# Mutating a minibinder against the transcriptional repressor NrdR

The binder, a 77-residue helical minibinder, covers a mostly helical surface of NrdR. Valine, isoleucine and aromatic side chains form a hydrophobic patch there, bordered by charged residues and a basic loop.

Target sequence: MHCPFCTAKDTKVIDSRLVGGGHQVRRRRECNDCHERFTTFEGAELVMPRVIKQDGSREPFNEDKLLNGLNRALEKRPVSTEQVEEVVNIIKSQLRATGEREVSSHLVGECIMEALKKLDKVAYVRFASVYRSFEDIREFGEEIARLGE

Starting binder sequence: PSFRERIAVMNAKQLKVAFMKKFMIIPQSDDSDEADEAYENARLAAPRLAEAARKDLGDPTNRRGLRHAEKFLNLIQ

Predicted complex (target, then binder):
């Protein structure tokens, strides 16, 4: 690995440790030429599948869009930021595990619902009511109101 | 009377209305306590409504309305 200070081609590892719950390797390196020390982090670079929208168009997987949808469903719910981050990582892993280069937005929605069902049941229902296009929920509610007391 | 007490004497039509009224609050409320209460009340009504739906499978006038509620019952259970 090249030295970031003097561009020498050879640096030596003087220490290595697992960090980030075992998902990253932290290394201390020293340049053989200028003797500067620096730290590197190594982790897997994982490619997310593209998302096929309902209209058939493709878009790159957007983690911010996923996070925003989760945060809307979890608004004012007793769920920590750490729990939300864990759910995001679980969903990303599930989508990669399909082995597909492209996944439907429906599959993404199903992964979100399964994760929310385990995390917070109110948020699960909030998300499902929007995602499953409960267009008839308002019409059904109005019909129930006319029939009910 | 409490919600539990009210649903104990409801017929199938009344149970459907009561369940759907509570269920519809869950996605629409921005009050965490209101949403929790609505969820618990929908959950209380769900077993009785599911039982009523099974008993009325042969009644065509009730079948359509109970079928519409089934997808929402599945979300609560």
């Amino acid at each position: 690995m090249h030295c970031p200070f003097c561009t020498a081609k050879d640096t030596k590892v003087i220490d290595s440790r697992l960090v980030g719950g075992g998902h990253q390797v932290r290394r201390r390196r020293e340049c053989n030429d200028c003797h500067e020390r620096f730290t590197t982090f190594e982790g897997a670079e994982l490619v997310m599948p593209r998302v096929i929208k309902q209209d058939g168009s493709r878009e790159p997987f957007n983690e911010d869009k996923l996070l925003n949808g989760l945060n809307r469903a979890l608004e004012k719910r007793p769920v920590s930021t750490e729990q939300v981050e864990e759910v995001v990582n679980i969903i990303k892993s599930q989508l990669r595990a399909t082995g597909e280069r492209e996944v439907s937005s429906h599959l993404v929605g199903e992964c979100i619902m399964e994760a929310l069902k385990k995390l917070d049941k109110v948020a699960y229902v909030r998300f499902a009511s929007v995602y499953r296009s409960f267009e008839d929920i308002r019409e059904f509610g109005e019909e129930i109101a006319r029939l009910g007391e | 009377p409490s919600f539990r007490e009210r649903i104990a004497v409801m017929n199938a039509k009344q149970l459907k209305v009561a369940f759907m009224k509570k269920f519809m609050i869950i996605p629409q409320s921005d009050d965490s306590d209101e949403a929790d209460e609505a969820y618990e009340n929908a959950r209380l009504a769900a077993p009785r409504l599911a039982e009523a739906a099974r008993k009325d499978l042969g009644d065509p006038t009730n079948r359509r309305g109970l079928r519409h509620a089934e997808k929402f019952l599945n979300l609560i259970q």

All structures and outcomes here are computed rather than measured, and real binding may differ. Each trial mutates the working design, the best binder so far, and is compared with it.

## Trial 1: Q14Y/K71S

Binder Q14, in helix 2, has no steady target contact, while K71, in helix 4, forms a salt bridge with target D136. For the Q14Y/K71S variant, the predicted strength of binding shrinks. No reliable pose emerges, so the cause is uncertain, although serine cannot keep the salt bridge.

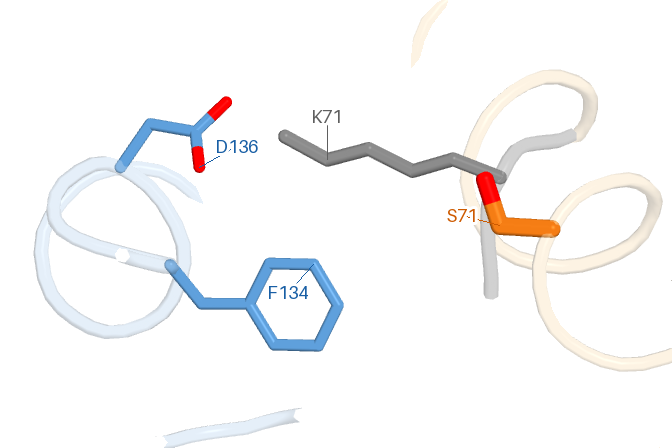
K71S laid onto the earlier pose, with the old side chain gray, the new one orange and target F134 and D136 blue. Each close-up shows one of several predicted models, with close polar atoms joined by dashes; the discussion ignores those that don't recur across predictions.

## Trial 2: I26M/F72L

Binder I26, in helix 2, rests on target V122 and V125; F72, in helix 4, meets target F134, I137 and F140. Scoring I26M/F72L suggests poorer binding to the target. The binder cannot be placed with confidence. Both replacements are hydrophobic, so side-chain shape may matter here.

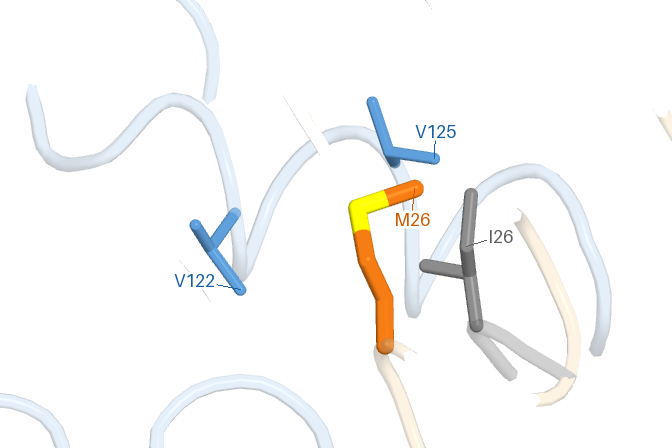
I26M beside target V122 and V125.

## Trial 3: I26M/F72A

The same mutation over the target's valines now comes with removal of the binder's F72 ring from target F134, I137 and F140. Under I26M/F72A, predicted affinity goes down. The pose is again uncertain. I26M is common to both trials, but so is loss of the ring, so neither is isolated.

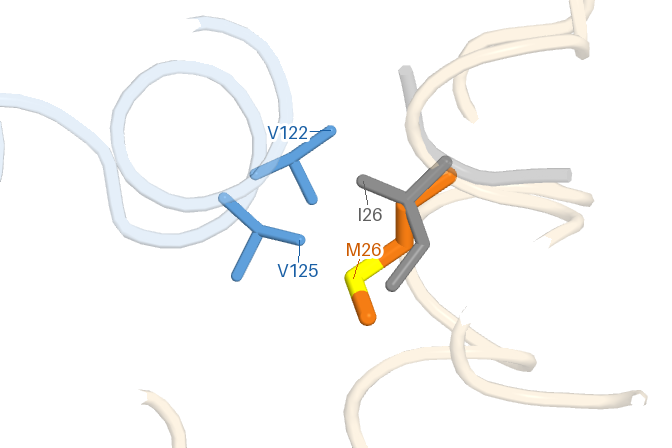
I26M, from the I26M/F72A variant, with target V122 and V125.

## Trial 4: K16L/I26W

In binder helix 2, K16 lies against target I144, and I26 against target V122 and V125. For the K16L/I26W variant, the computed strength of binding shrinks sharply. There is no dependable pose to inspect, but tryptophan may be too bulky for the space over the valines.

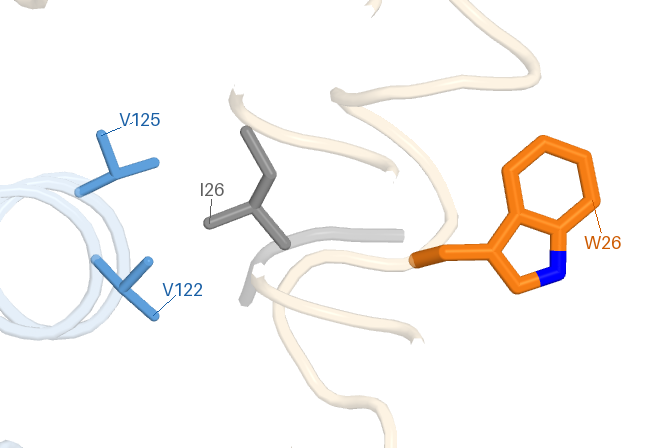
I26W laid onto the earlier pose, near target V122 and V125.

## Trial 5: D36R/F72L

Binder D36, in helix 3, forms a salt bridge with target R77, and F72 contacts the hydrophobic patch. Scoring D36R/F72L suggests much poorer binding. The binding geometry is unresolved. Repulsion between the new arginine and target R77 plausibly adds to any cost of F72L.

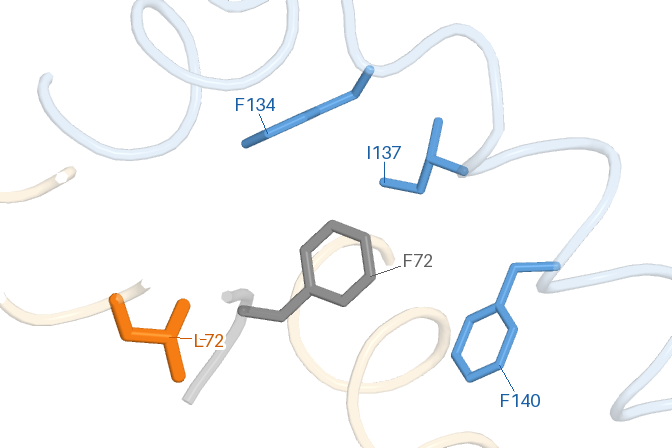
F72L laid onto the earlier pose, near target F134, I137 and F140.

## Trial 6: A35L/K71L

Binder A35, in helix 3, sits against target V122, while K71 pairs with target D136. Under A35L/K71L, expected affinity goes down. No trustworthy pose results. Leucine may crowd a space suited to alanine, though the change at 71 could also contribute.

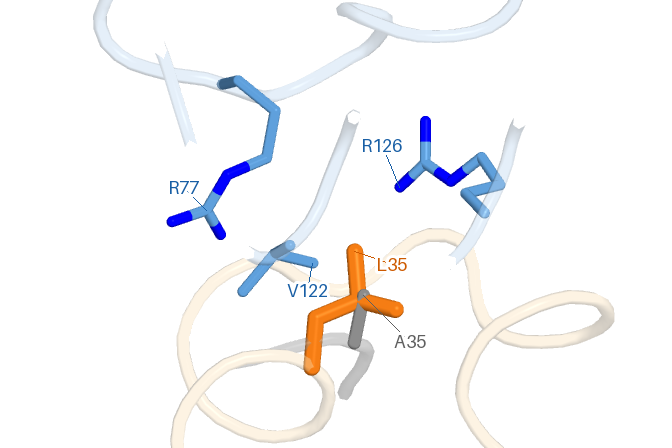
A35L among target R77, V122 and R126.

## Trial 7: P27M/Q28K

At the end of binder helix 2, P27 touches target S129 and Q28 has no stable partner. For the P27M/Q28K variant, the predicted strength of binding grows greatly, and it replaces the starting sequence as the working design.

M27 reaches target V125, R126 and S129, while K28 only grazes R126. Elsewhere, binder K16 gains a salt bridge to target E143, M20 meets that same glutamate, and F23 meets target F140. Methionine probably fills space that proline leaves empty, and removing proline may let the helix settle, but neither mutation is tested alone.

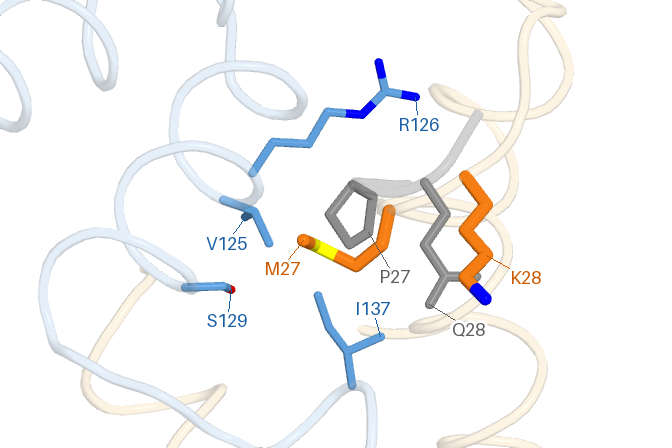
P27M and Q28K with target V125, R126, S129 and I137.

## Trial 8: V17I/M20L

In helix 2 of the working design, V17 touches target L147, and M20 touches target F140, E143 and I144. Scoring V17I/M20L suggests better binding to the target, and both mutations are carried forward.

The new residues keep the same partners. Binder K13 gains packing and a hydrogen bond to the backbone at target L147, and K28 meets target I137. Binder S32 loses a hydrogen bond to target R77, and K71 loses its bridge to target D136. The new side chains may seat helix 2 more snugly, outweighing those losses.

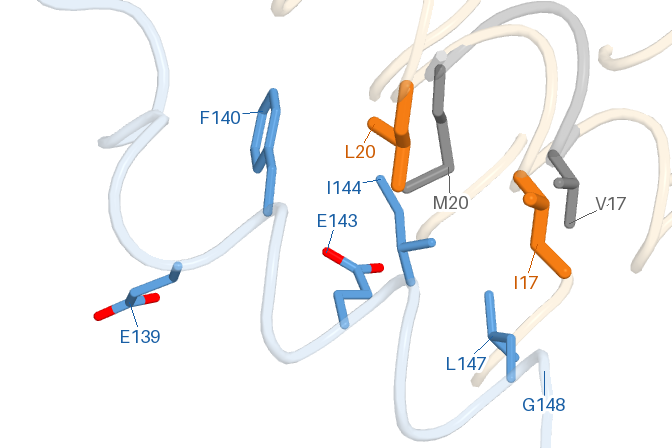
V17I and M20L facing target F140, E143, I144 and L147.

## Trial 9: K16F/F23S

Binder K16 contacts target L147 and pairs with E143; F23, also in helix 2, covers target V125, I137 and F140. Under K16F/F23S, modelled affinity holds about steady, and the working design stays.

F16 keeps the packing without the salt bridge, while S23 retains only target F140. New contacts from binder R64 and R67 to target E143 and E139, respectively, may offset the losses.

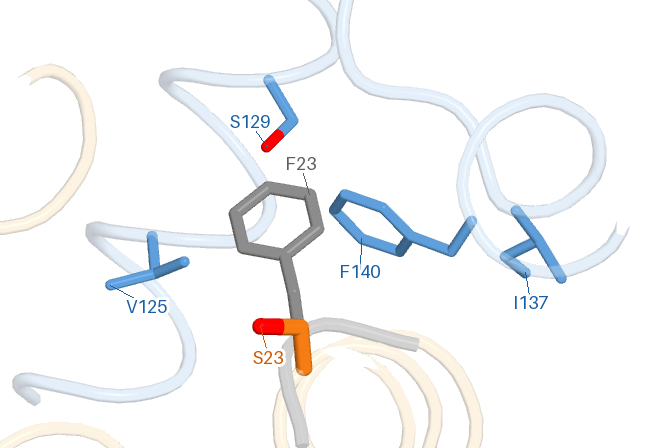
F23S with target V125, S129, I137 and F140.

## Trial 10: K28M/S32Q

Binder K28 leans on target I137, and S32, in helix 3, makes a backbone hydrogen bond to target R77. For the K28M/S32Q variant, the expected strength of binding shrinks.

M28 merely brushes target R126, although binder M24 picks up target I137. Q32 keeps the backbone bond and adds contacts with target K76 and P78. These contacts do not clearly explain the decline.

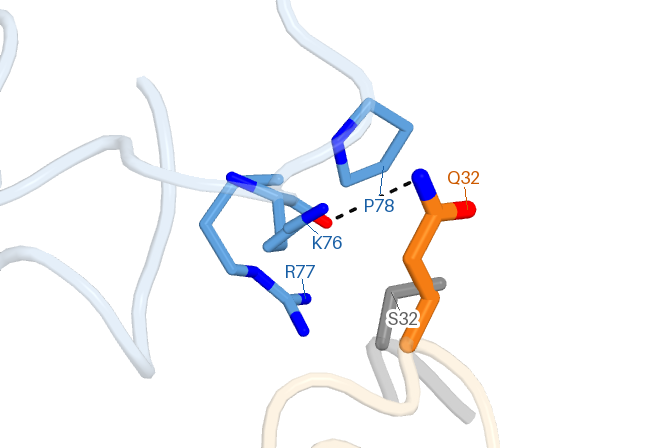
S32Q beside target K76, R77 and P78.

## Trial 11: M27D/K71P

Binder M27 nestles among target V125, R126, S129 and I137, while K71 now rests on target F134. Scoring M27D/K71P suggests far poorer binding. The binder's placement is uncertain. Burying a charge in a partly hydrophobic site is probably costly, and proline may distort helix 4.

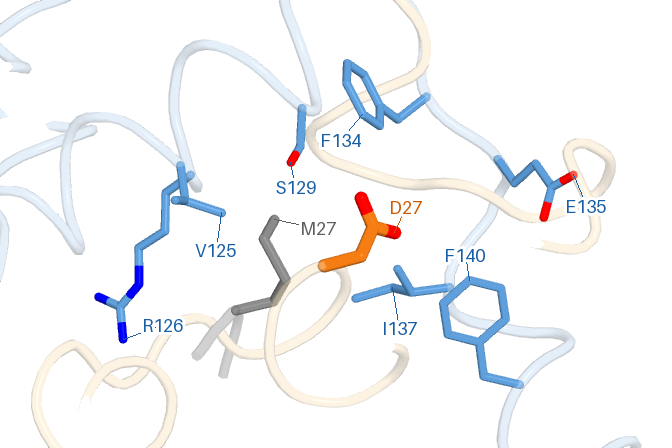
M27D laid onto the earlier pose, near target V125, R126, S129 and I137.

## Trial 12: K13N/R67G

Binder K13, in helix 2, touches target L147 and hydrogen-bonds to its backbone; R67, in helix 4, pairs with target E135. Under K13N/R67G, predicted affinity holds roughly steady, and neither mutation is kept. N13 hardly reaches L147 and G67 has no lasting contact, which suggests that these polar links are dispensable.

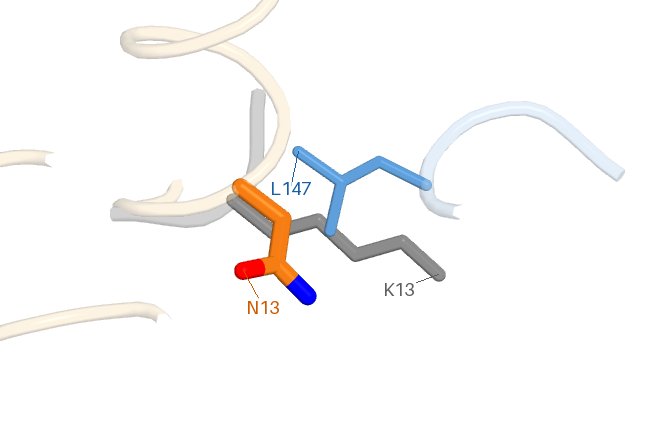
K13N near target L147.

## Trial 13: K13R/K71P

These two binder lysines contact target L147 and F134, respectively. For the K13R/K71P variant, the computed strength of binding shrinks.

R13 only skims L147 and P71 still touches F134, while binder M27 loses target V125. Since trial 12 tolerates a similar loss at position 13, proline in helix 4 is the likelier cause. The steeper drop in trial 11 then hints at a separate cost for M27D.

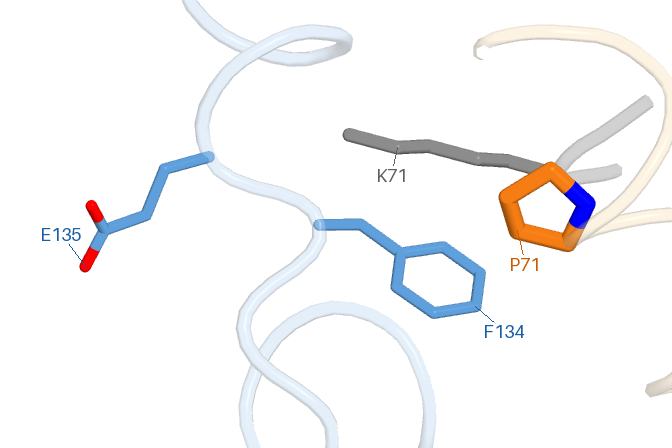
K71P beside target F134 and E135.

## Trial 14: D36K/R64I

Binder D36 forms a salt bridge with target R77, and R64, in helix 4, forms one with target E143. Scoring D36K/R64I suggests much poorer binding to the target.

Both bridges vanish, binder K13 leaves target L147, and F23 leaves target V125. As in trial 5, a positive charge at 36 accompanies a large drop, consistent with repulsion from the target's basic loop.

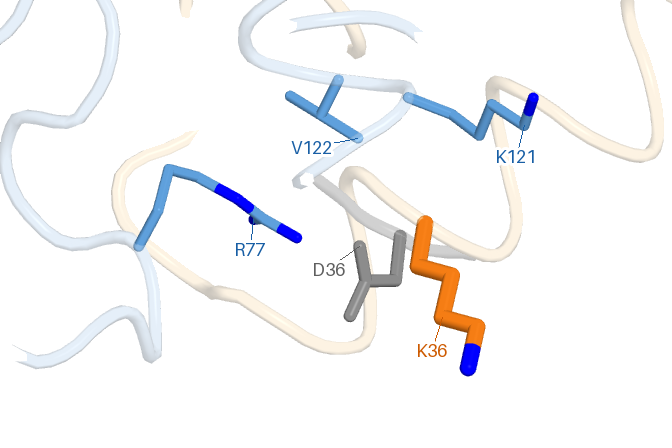
D36K with target R77, K121 and V122.

## Trial 15: D30N/Y39T

Binder loop residue D30 touches target K76, and Y39, in helix 3, spans target K121 and V125. Under D30N/Y39T, modelled affinity goes down steeply.

N30 keeps its contact, but T39 reaches only K121. Binder M27 and K28 also lose target V125 and I137, respectively. Threonine is probably too short to replace the ring over the hydrophobic patch.

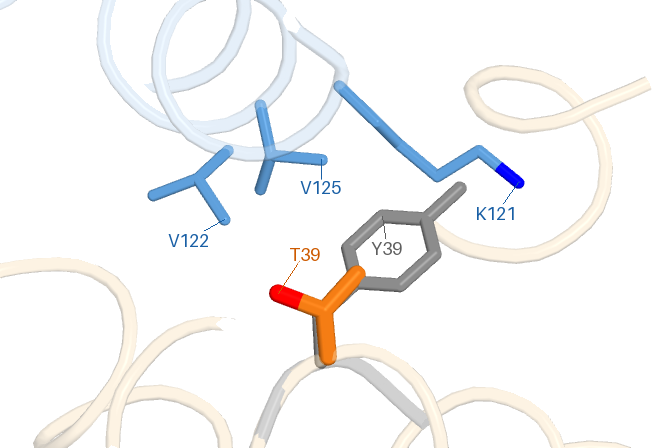
Y39T facing target K121, V122 and V125.

## Trial 16: I26L/I76S

Binder I26 contacts target V125 and makes a backbone hydrogen bond to R126. Binder I76, in helix 4, lightly touches target K117, Y124 and V125. For the I26L/I76S variant, the predicted strength of binding shrinks.

L26 keeps both contacts and adds target V122, while S76 has no steady partner. Binder K13, K28 and K71 each lose a contact, so either mutation may shift how the helices sit.

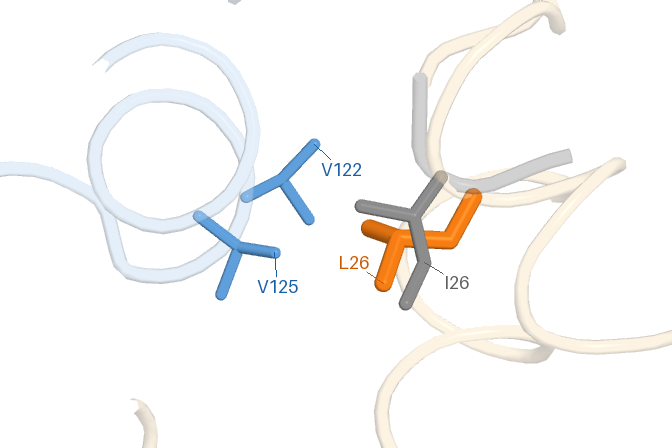
I26L against target V122 and V125.

## Trial 17: M24L/L75K

Binder M24, in helix 2, lies over target F140 and G141; L75, in helix 4, fits among target Y124, V125, A128 and F134. Scoring M24L/L75K suggests poorer binding.

L24 keeps only F140. K75 gains target S129 and a salt bridge with E135, but gives up packing against Y124, V125 and F134. The charge pair apparently does not repay the lost hydrophobic contact.

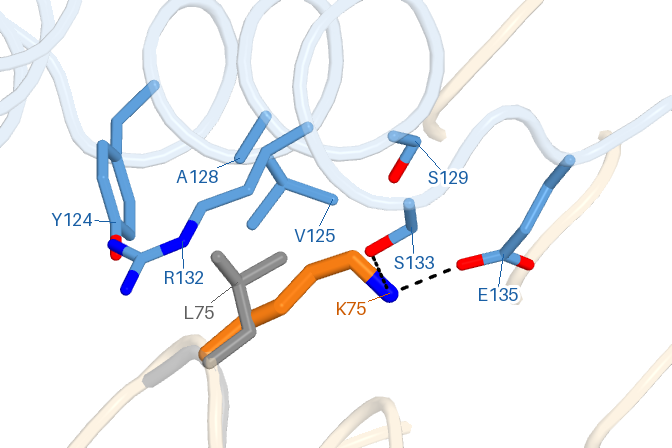
L75K among target Y124, V125, A128, S129 and E135.

## Trial 18: K16S/L20M

Binder K16 pairs with target E143 and touches L147, while L20 contacts target F140, E143 and I144. Under K16S/L20M, expected affinity holds about steady, leaving the working design unchanged.

S16 scarcely meets L147, and M20 keeps all three partners. The salt bridge again looks optional. Tolerance of methionine at 20 hints that V17I matters more in trial 8, without proving it.

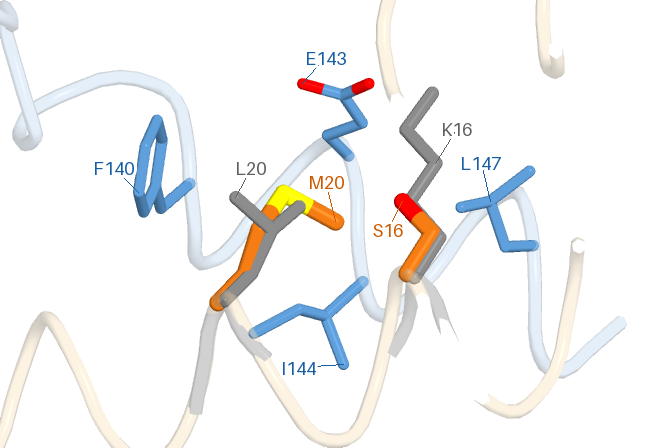
K16S and L20M with target F140, E143, I144 and L147.

## The final design

The best design carries V17I/M20L/P27M/Q28K, from trials 7 and 8. Its predicted binding is far better than that of the start, and its interface is modelled with confidence.

Final binder sequence: PSFRERIAVMNAKQLKIAFLKKFMIIMKSDDSDEADEAYENARLAAPRLAEAARKDLGDPTNRRGLRHAEKFLNLIQ

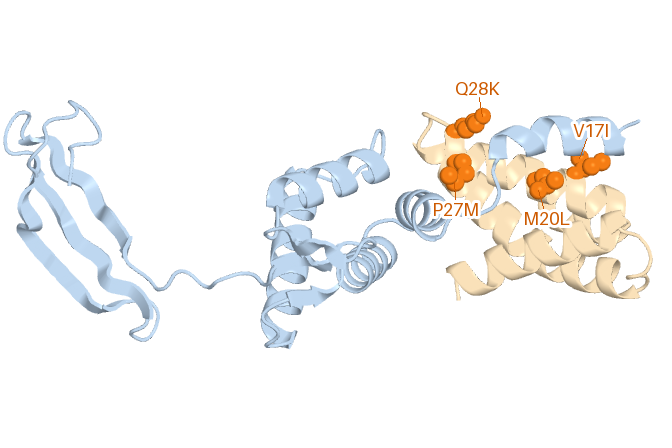
The final complex, with the target pale blue, the binder pale orange and the mutated side chains as orange spheres.

## What this target wants from a binder

Because the mutations come in pairs, preferences at single positions are inferences. The predictions favor broad hydrophobic coverage of target V125, F134, I137, F140, I144 and L147. On the binder, that means a long nonpolar side chain at 27, isoleucine at 17 and 26, leucine or methionine at 20, methionine at 24, aromatic rings at 39 and 72, and leucine at 75. They also favor a small residue at 35 and an acidic one at 36, facing target R77. The polar contacts of binder positions 13, 16 and 67 appear replaceable.

The predictions disfavor a positive charge at binder position 36, aspartate at 27, lysine at 75, great bulk at 26, a short side chain at 39 and proline within helix 4.